# Nanobody mutations against Cullin-associated NEDD8-dissociated protein 1

The target is Cullin-associated NEDD8-dissociated protein 1 from Mesangiospermae, possibly a single domain of it.

Target sequence: MSLPDHYDVKMPCHLILSKLADKCPSAVLAVLDSLVDPLQKTINFKPKQDAVKQEVDRNEDMIRSALRAIASLNRISGGDCSHKFKNLMTEISRSPALSEKYYSIRNE

Starting nanobody, numbered sequentially along the chain: QVQLQESGGGLVQAGGSLRLSCAASGRTRRIYAVGWFRQAPGKEREFVAAISRFFPVTKYVDSVKGRFTISRDNSKNTVYLEMNSLKPEDTAVYYCGAFTRPTTDLDDESLIAYWGQGTQVTVSS

Backbone model:
């Protein structure tokens, strides 16, 4: 038996990040730029064309997990704290697939 | 169902300023973005400005860039249009409209799901 390393580590990290944004917003905002690239890579990752359904479903869960973390960061940022983070949000808004998922998450 | 109510219109001298408000009620969580559109007598309704509810995205028609500013207060479910340096050609009925689906085409009124009743803005010289 082997667990997928990035799913077992990244999803708890996204949850922890969301909780830290609520509890320690100043500390999270201080490192906001360093959080953008990993989150951007995660939401843009595409499974191989021959990926089985289980791999595709896990990737969708990972994207949603990252988008929940992004929503928490967006909530505490006030909209005007980081050009790098604002660029990530703009990228999401331009992607029909990502913006639909983000919209769905914000309406949970 | 979403209800939109515009306010803040009126008569103002050229060069003056007005702030329009678009207050949303009902199922406001469905709103993706709000747009302002205007219709002068005898003309087709035209896009003015729009703002996303979630993303740092605004759009303006070229003729109002630098003069109008769109903003939002999500805690009040209200979108504002600050209109400065008003010209007689800005005279129109101003409507706010709500998009309830994600889109990049914020200037496309055919994608508006709910409209307000409109507020008159008259700019005299």

All structures and binding outcomes here are computed predictions, untested by experiment.

## Trial 1

Is the binder mutation F54Y likely to harm binding? Yes, it is predicted to bind worse than the incumbent, the best design so far. In CDR2, F54 packs against target Y102, Y103 and R106, and its backbone hydrogen-bonds to target N74. Tyrosine adds only a hydroxyl, yet no reliable pose emerges to show why it hurts.

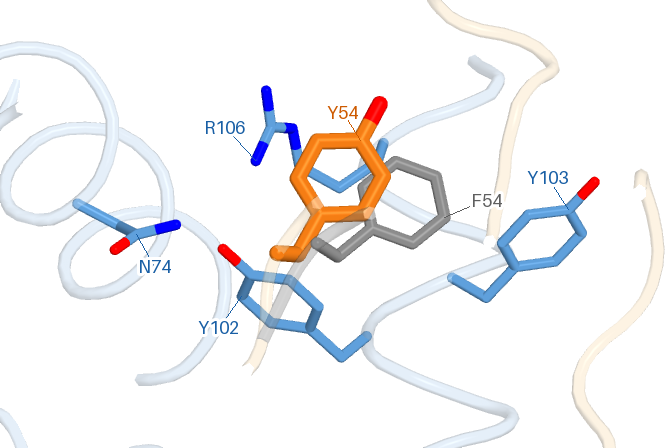
F54Y beside target N74, Y102, Y103 and R106, with the old side chain gray, the new one orange and target residues blue. Only one of the repeated predictions is pictured each time, with dashes for its possible hydrogen bonds; a bond that most other predictions lack is treated as absent in the text.

## Trial 2

Would R29S make a stronger or weaker binder? Weaker, by prediction. In CDR1, R29 hydrogen-bonds to the backbone of target E108. Serine lacks arginine's reach and charge, which may be why the complex becomes uncertain.

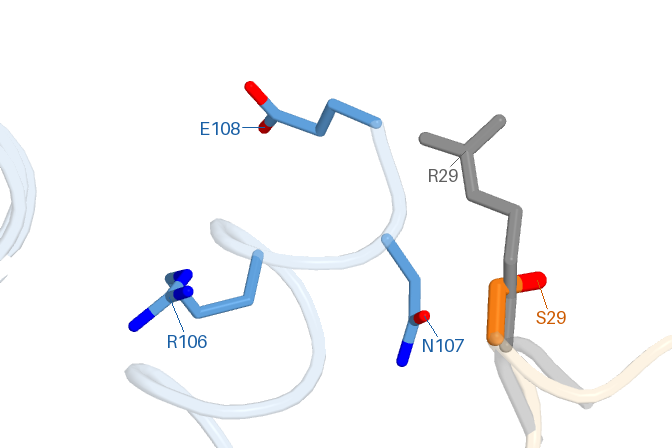
R29S near target R106, N107 and E108.

## Trial 3

Suppose R29V were introduced: what would happen to binding? It would probably weaken. Valine's short, nonpolar side chain cannot replace the hydrogen bond to target E108, and the binder has no dependable placement.

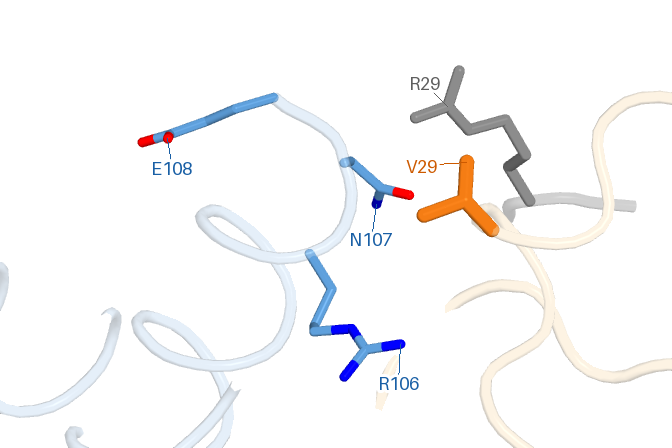
R29V near target R106, N107 and E108.

## Trial 4

Is Y32M likely to be harmful? No, likely neutral. Methionine rests against target Y103, as this CDR1 tyrosine does. Binder R29 gains a backbone hydrogen bond with target N107, while binder T100 loses its backbone bond to Y103 and binder R101 its salt bridge to target E100. The starting design remains the incumbent.

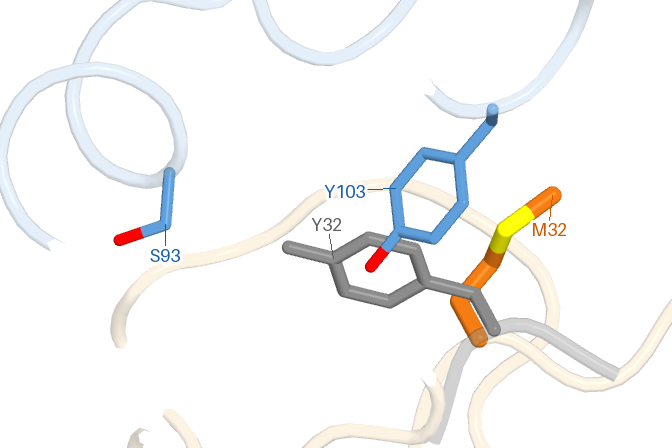
Y32M beside target S93 and Y103.

## Trial 5

Would R53L give a stronger or weaker binder? Much stronger, by prediction, and it becomes the incumbent. The contacts do not explain this: neither residue at this CDR2 position steadily touches the target, and binder F54 even loses its backbone bond to target N74. Leucine may help the loop present its neighbouring aromatic residues.

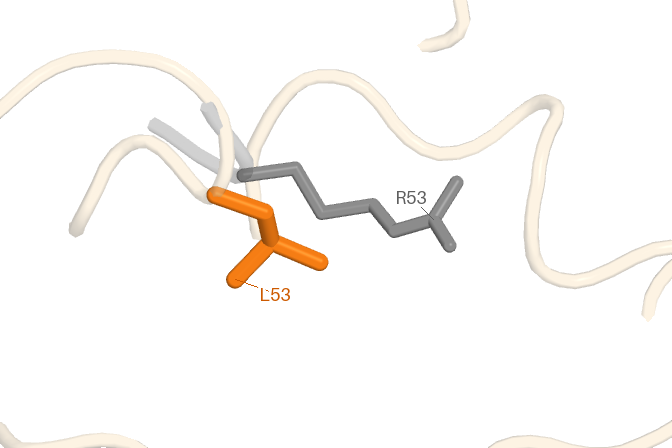
R53L, with no target residue close enough to draw.

## Trial 6

Suppose R30Y were added: how would binding respond? Probably with little change. This CDR1 position keeps its hydrogen bond to target Y103, which uses the binder's backbone and so needs no particular side chain. The tyrosine and binder R29 now lean on target N107, and binder R101 on Y103, but the extra packing does not displace the incumbent.

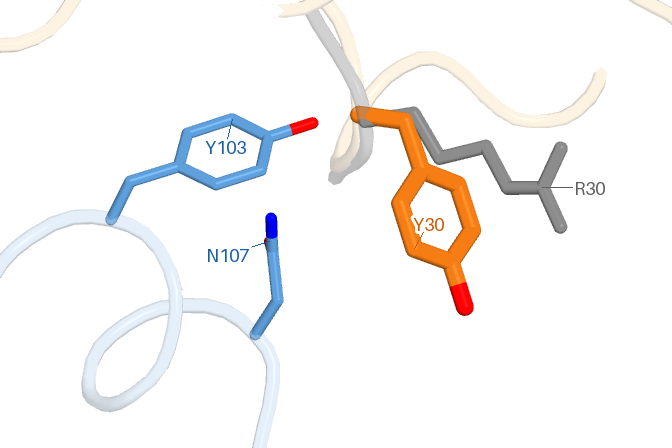
R30Y beside target Y103 and N107.

## Trial 7

Is V57H likely to hurt binding? Yes, severely, in the prediction. V57 in CDR2 only grazes target S93, yet histidine leaves the binding mode unresolved. A larger, polar ring may crowd the interface edge or disturb the loop.

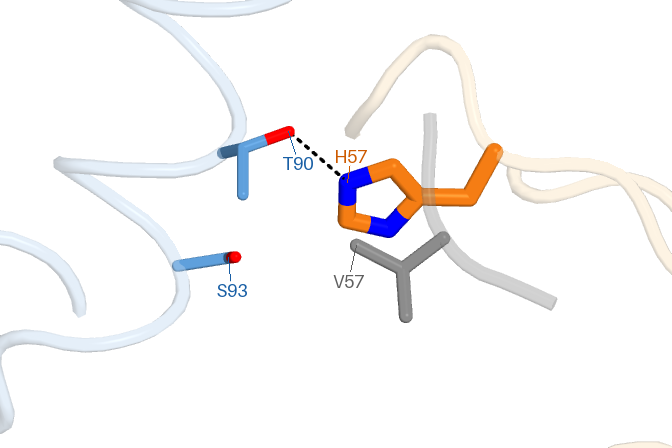
V57H near target T90 and S93.

## Trial 8

Would you expect R29Y to bind more strongly or more weakly? Far more weakly, by prediction. In the incumbent, R29 hydrogen-bonds to the backbones of target R106 and E108. Tyrosine gives no trustworthy pose, suggesting that length without charge or flexibility is not enough.

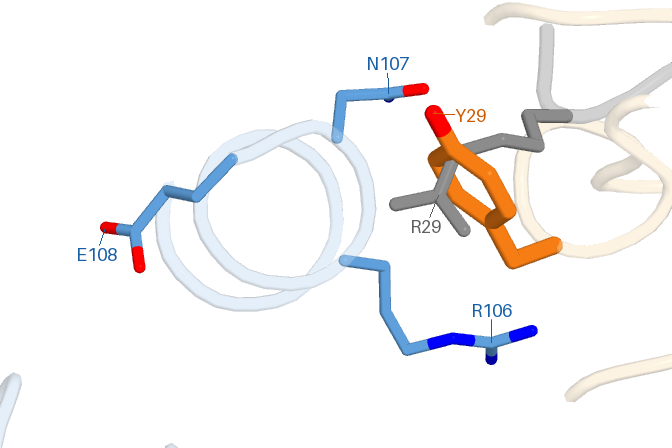
R29Y near target R106, N107 and E108.

## Trial 9

What would happen to binding with T104A? It would probably weaken. T104 in CDR3 brushes target S93 and R94, whereas alanine makes no lasting contact. That light touch may matter, or threonine's hydroxyl and branched shape may support the loop.

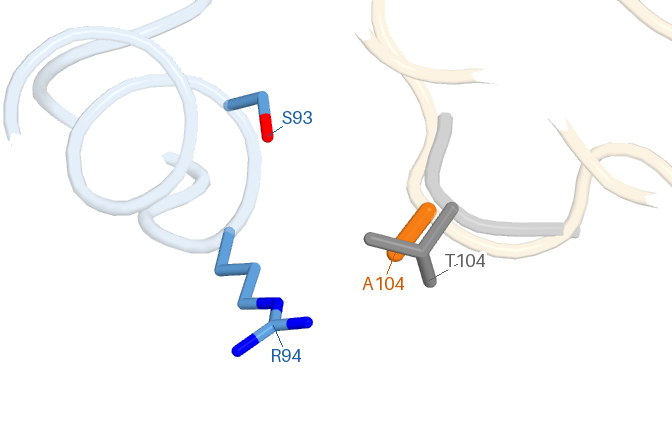
T104A near target S93 and R94.

## Trial 10

Is L53P likely to be harmful? Yes, the predicted loss is large. L53 has no steady target contact to lose, yet with proline the complex cannot be modelled reliably. Proline restricts the backbone and removes its amide hydrogen, which could distort CDR2.

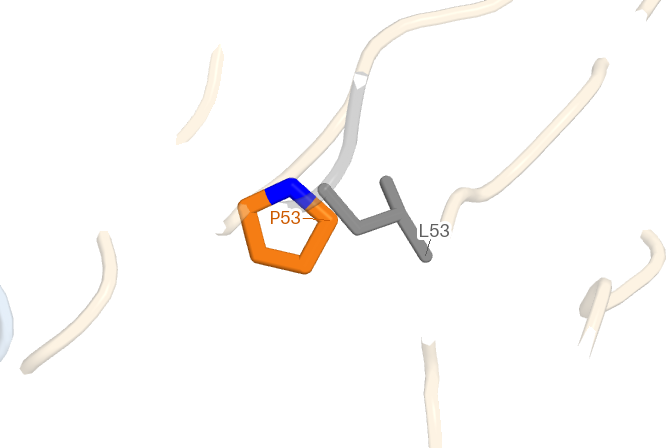
L53P, with no target residue near enough to show.

## Trial 11

Would P56L make a stronger or weaker binder? Much weaker, by prediction. P56 in CDR2 sits against target K86 and M89. Leucine is also nonpolar, but its variant has no convincing pose, so proline's compact shape or hold on the backbone probably matters.

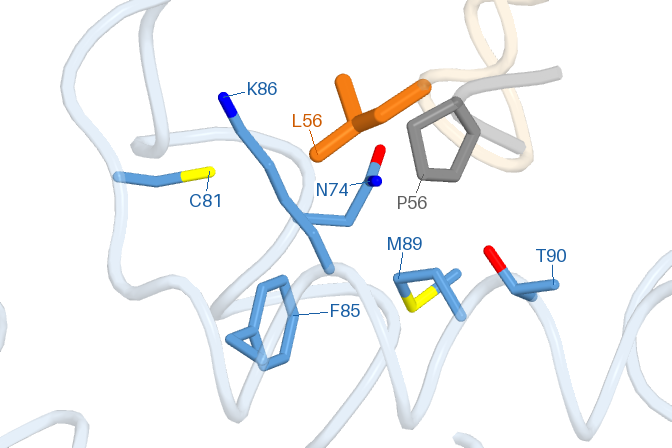
P56L among target N74, C81, F85, K86, M89 and T90.

## Trial 12

Suppose R29K were introduced: what would binding do? It would probably change little, and the incumbent stays. Lysine gives up the hydrogen bonds to the target R106 and E108 backbones and only skims target N107. Since serine, valine and tyrosine all fare worse, a long, positive side chain near the target's acidic end may matter more than those particular bonds.

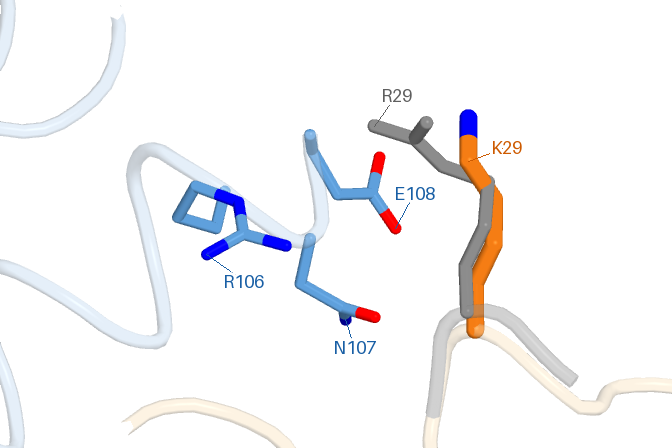
R29K near target R106, N107 and E108.

## Trial 13

Is T104K likely to damage binding? Yes, it is predicted to be far worse. Threonine's light contact with target S93 and R94 gives way to an uncertain complex. Lysine may be too long here, and its charge could be repelled by R94.

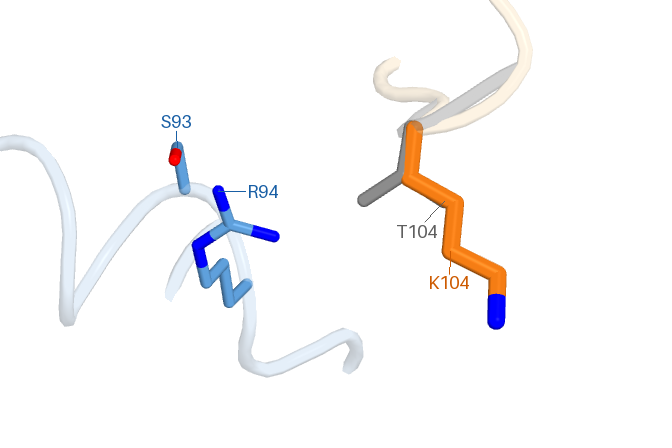
T104K laid onto the incumbent's pose, near target S93 and R94.

## Trial 14

Would L53W bind more strongly or more weakly? More weakly, by prediction. Unlike leucine, tryptophan just reaches target R106, and binder F54 regains its backbone bond to target N74. These gains do not explain the decline; the bulky ring may suit the loop less well.

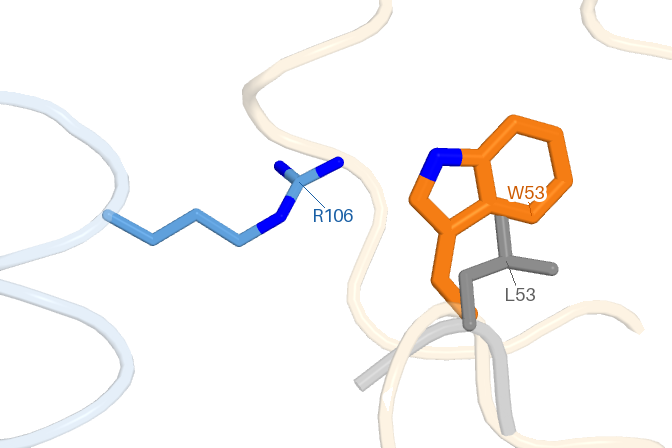
L53W near target R106.

## Trial 15

What would F55I do to binding? It would probably weaken it greatly. F55 in CDR2 nestles among target M89, I92, S93, S99 and Y102, a partly hydrophobic patch spanning helices. Isoleucine yields no credible pose, perhaps because a smaller, branched side chain cannot cover the same surface as a flat ring.

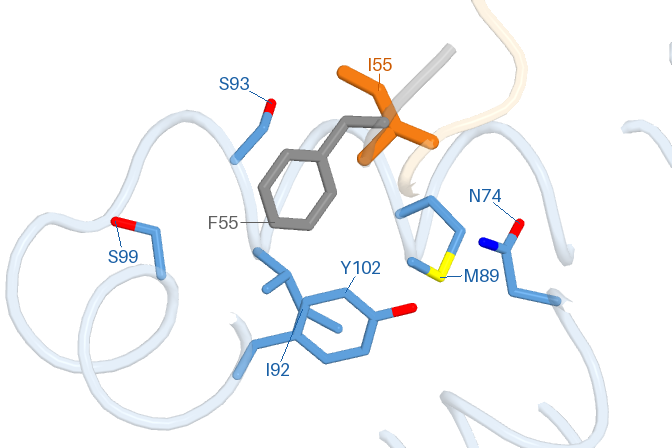
F55I among target N74, M89, I92, S93, S99 and Y102.

## Trial 16

Is Y32F likely to be harmful? No, likely neutral, so the incumbent keeps its place. Phenylalanine preserves the packing against target Y103. Together with the methionine result, this suggests that position 32 needs nonpolar bulk, with the hydroxyl optional.

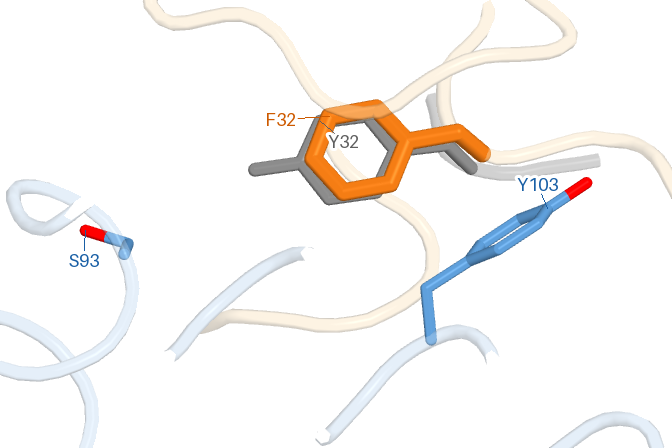
Y32F beside target S93 and Y103.

## Trial 17

Would F55G give a stronger or weaker binder? Far weaker, by prediction, with no settled placement on the target. Glycine removes the ring that lies against target M89, I92, S93, S99 and Y102, and may also loosen CDR2. As with isoleucine, the result points to that ring as an anchor.

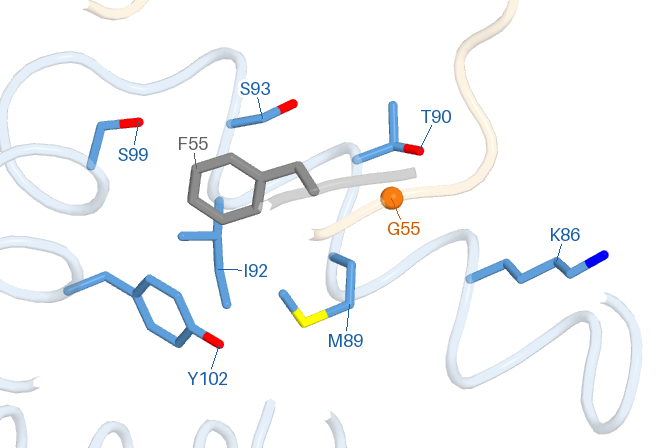
F55G among target K86, M89, T90, I92, S93, S99 and Y102.

## Trial 18

Suppose F54Y were introduced now, with L53 in place: what would happen to binding? It would likely improve, and this variant becomes the incumbent. Tyrosine keeps phenylalanine's packing against target Y102, Y103 and R106 and adds a hydrogen bond to target N107, presumably through its hydroxyl. The same mutation fares worse in trial 1, where the only difference is arginine at binder position 53. Leucine there may position the ring so that the hydroxyl finds a partner.

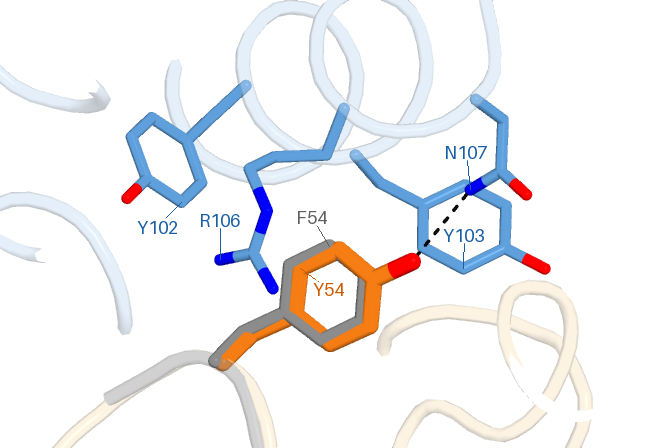
F54Y beside target Y102, Y103, R106 and N107.

## The final design

The best design overall carries R53L+F54Y. It has a confidently modelled interface and is predicted to bind far better than the start.

Final sequence: QVQLQESGGGLVQAGGSLRLSCAASGRTRRIYAVGWFRQAPGKEREFVAAISLYFPVTKYVDSVKGRFTISRDNSKNTVYLEMNSLKPEDTAVYYCGAFTRPTTDLDDESLIAYWGQGTQVTVSS

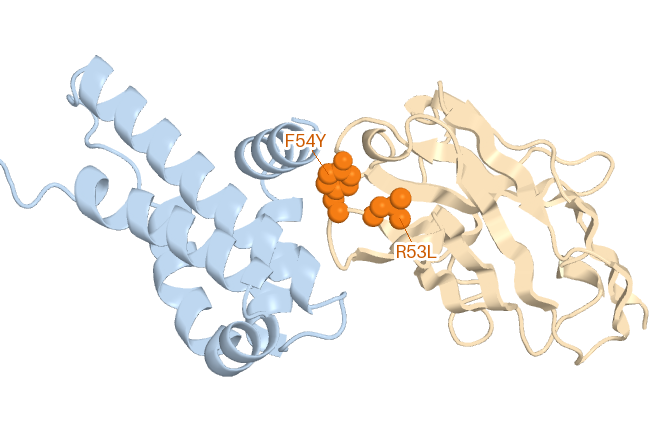
The whole final complex, with the target pale blue, the binder pale orange and the side chains of R53L+F54Y as orange spheres.

## What the predictions favor for this target

The predictions favor a CDR2 that lays rings against the target's helices. Binder F55 covers target M89, I92, S93, S99 and Y102, and neither isoleucine nor glycine replaces it. Compact, rigid binder P56 meets target K86 and M89. Binder position 54 packs against target Y102, Y103 and R106, and tyrosine is preferred there when position 53 is leucine. Although it makes no steady target contact, leucine is the best residue tried at 53, ahead of arginine, tryptophan and proline.

Target Y103 is the other focus. Binder R30 and T100 hydrogen-bond to it through their backbones, while binder Y32 and P102 pack against it, with P102 also reaching target S99 and E100. Position 32 tolerates phenylalanine or methionine and position 30 tolerates tyrosine, without predicted gain; T100 and P102 remain untested.

At the edges, the predictions favor arginine or lysine at binder position 29, even though R29 is not among the final design's steady contacts. They also favor keeping binder V57 and T104. Avoid serine, valine or tyrosine at 29, leucine at 56, histidine at 57, and alanine or lysine at 104: a residue that scarcely meets the target can still matter greatly to predicted binding.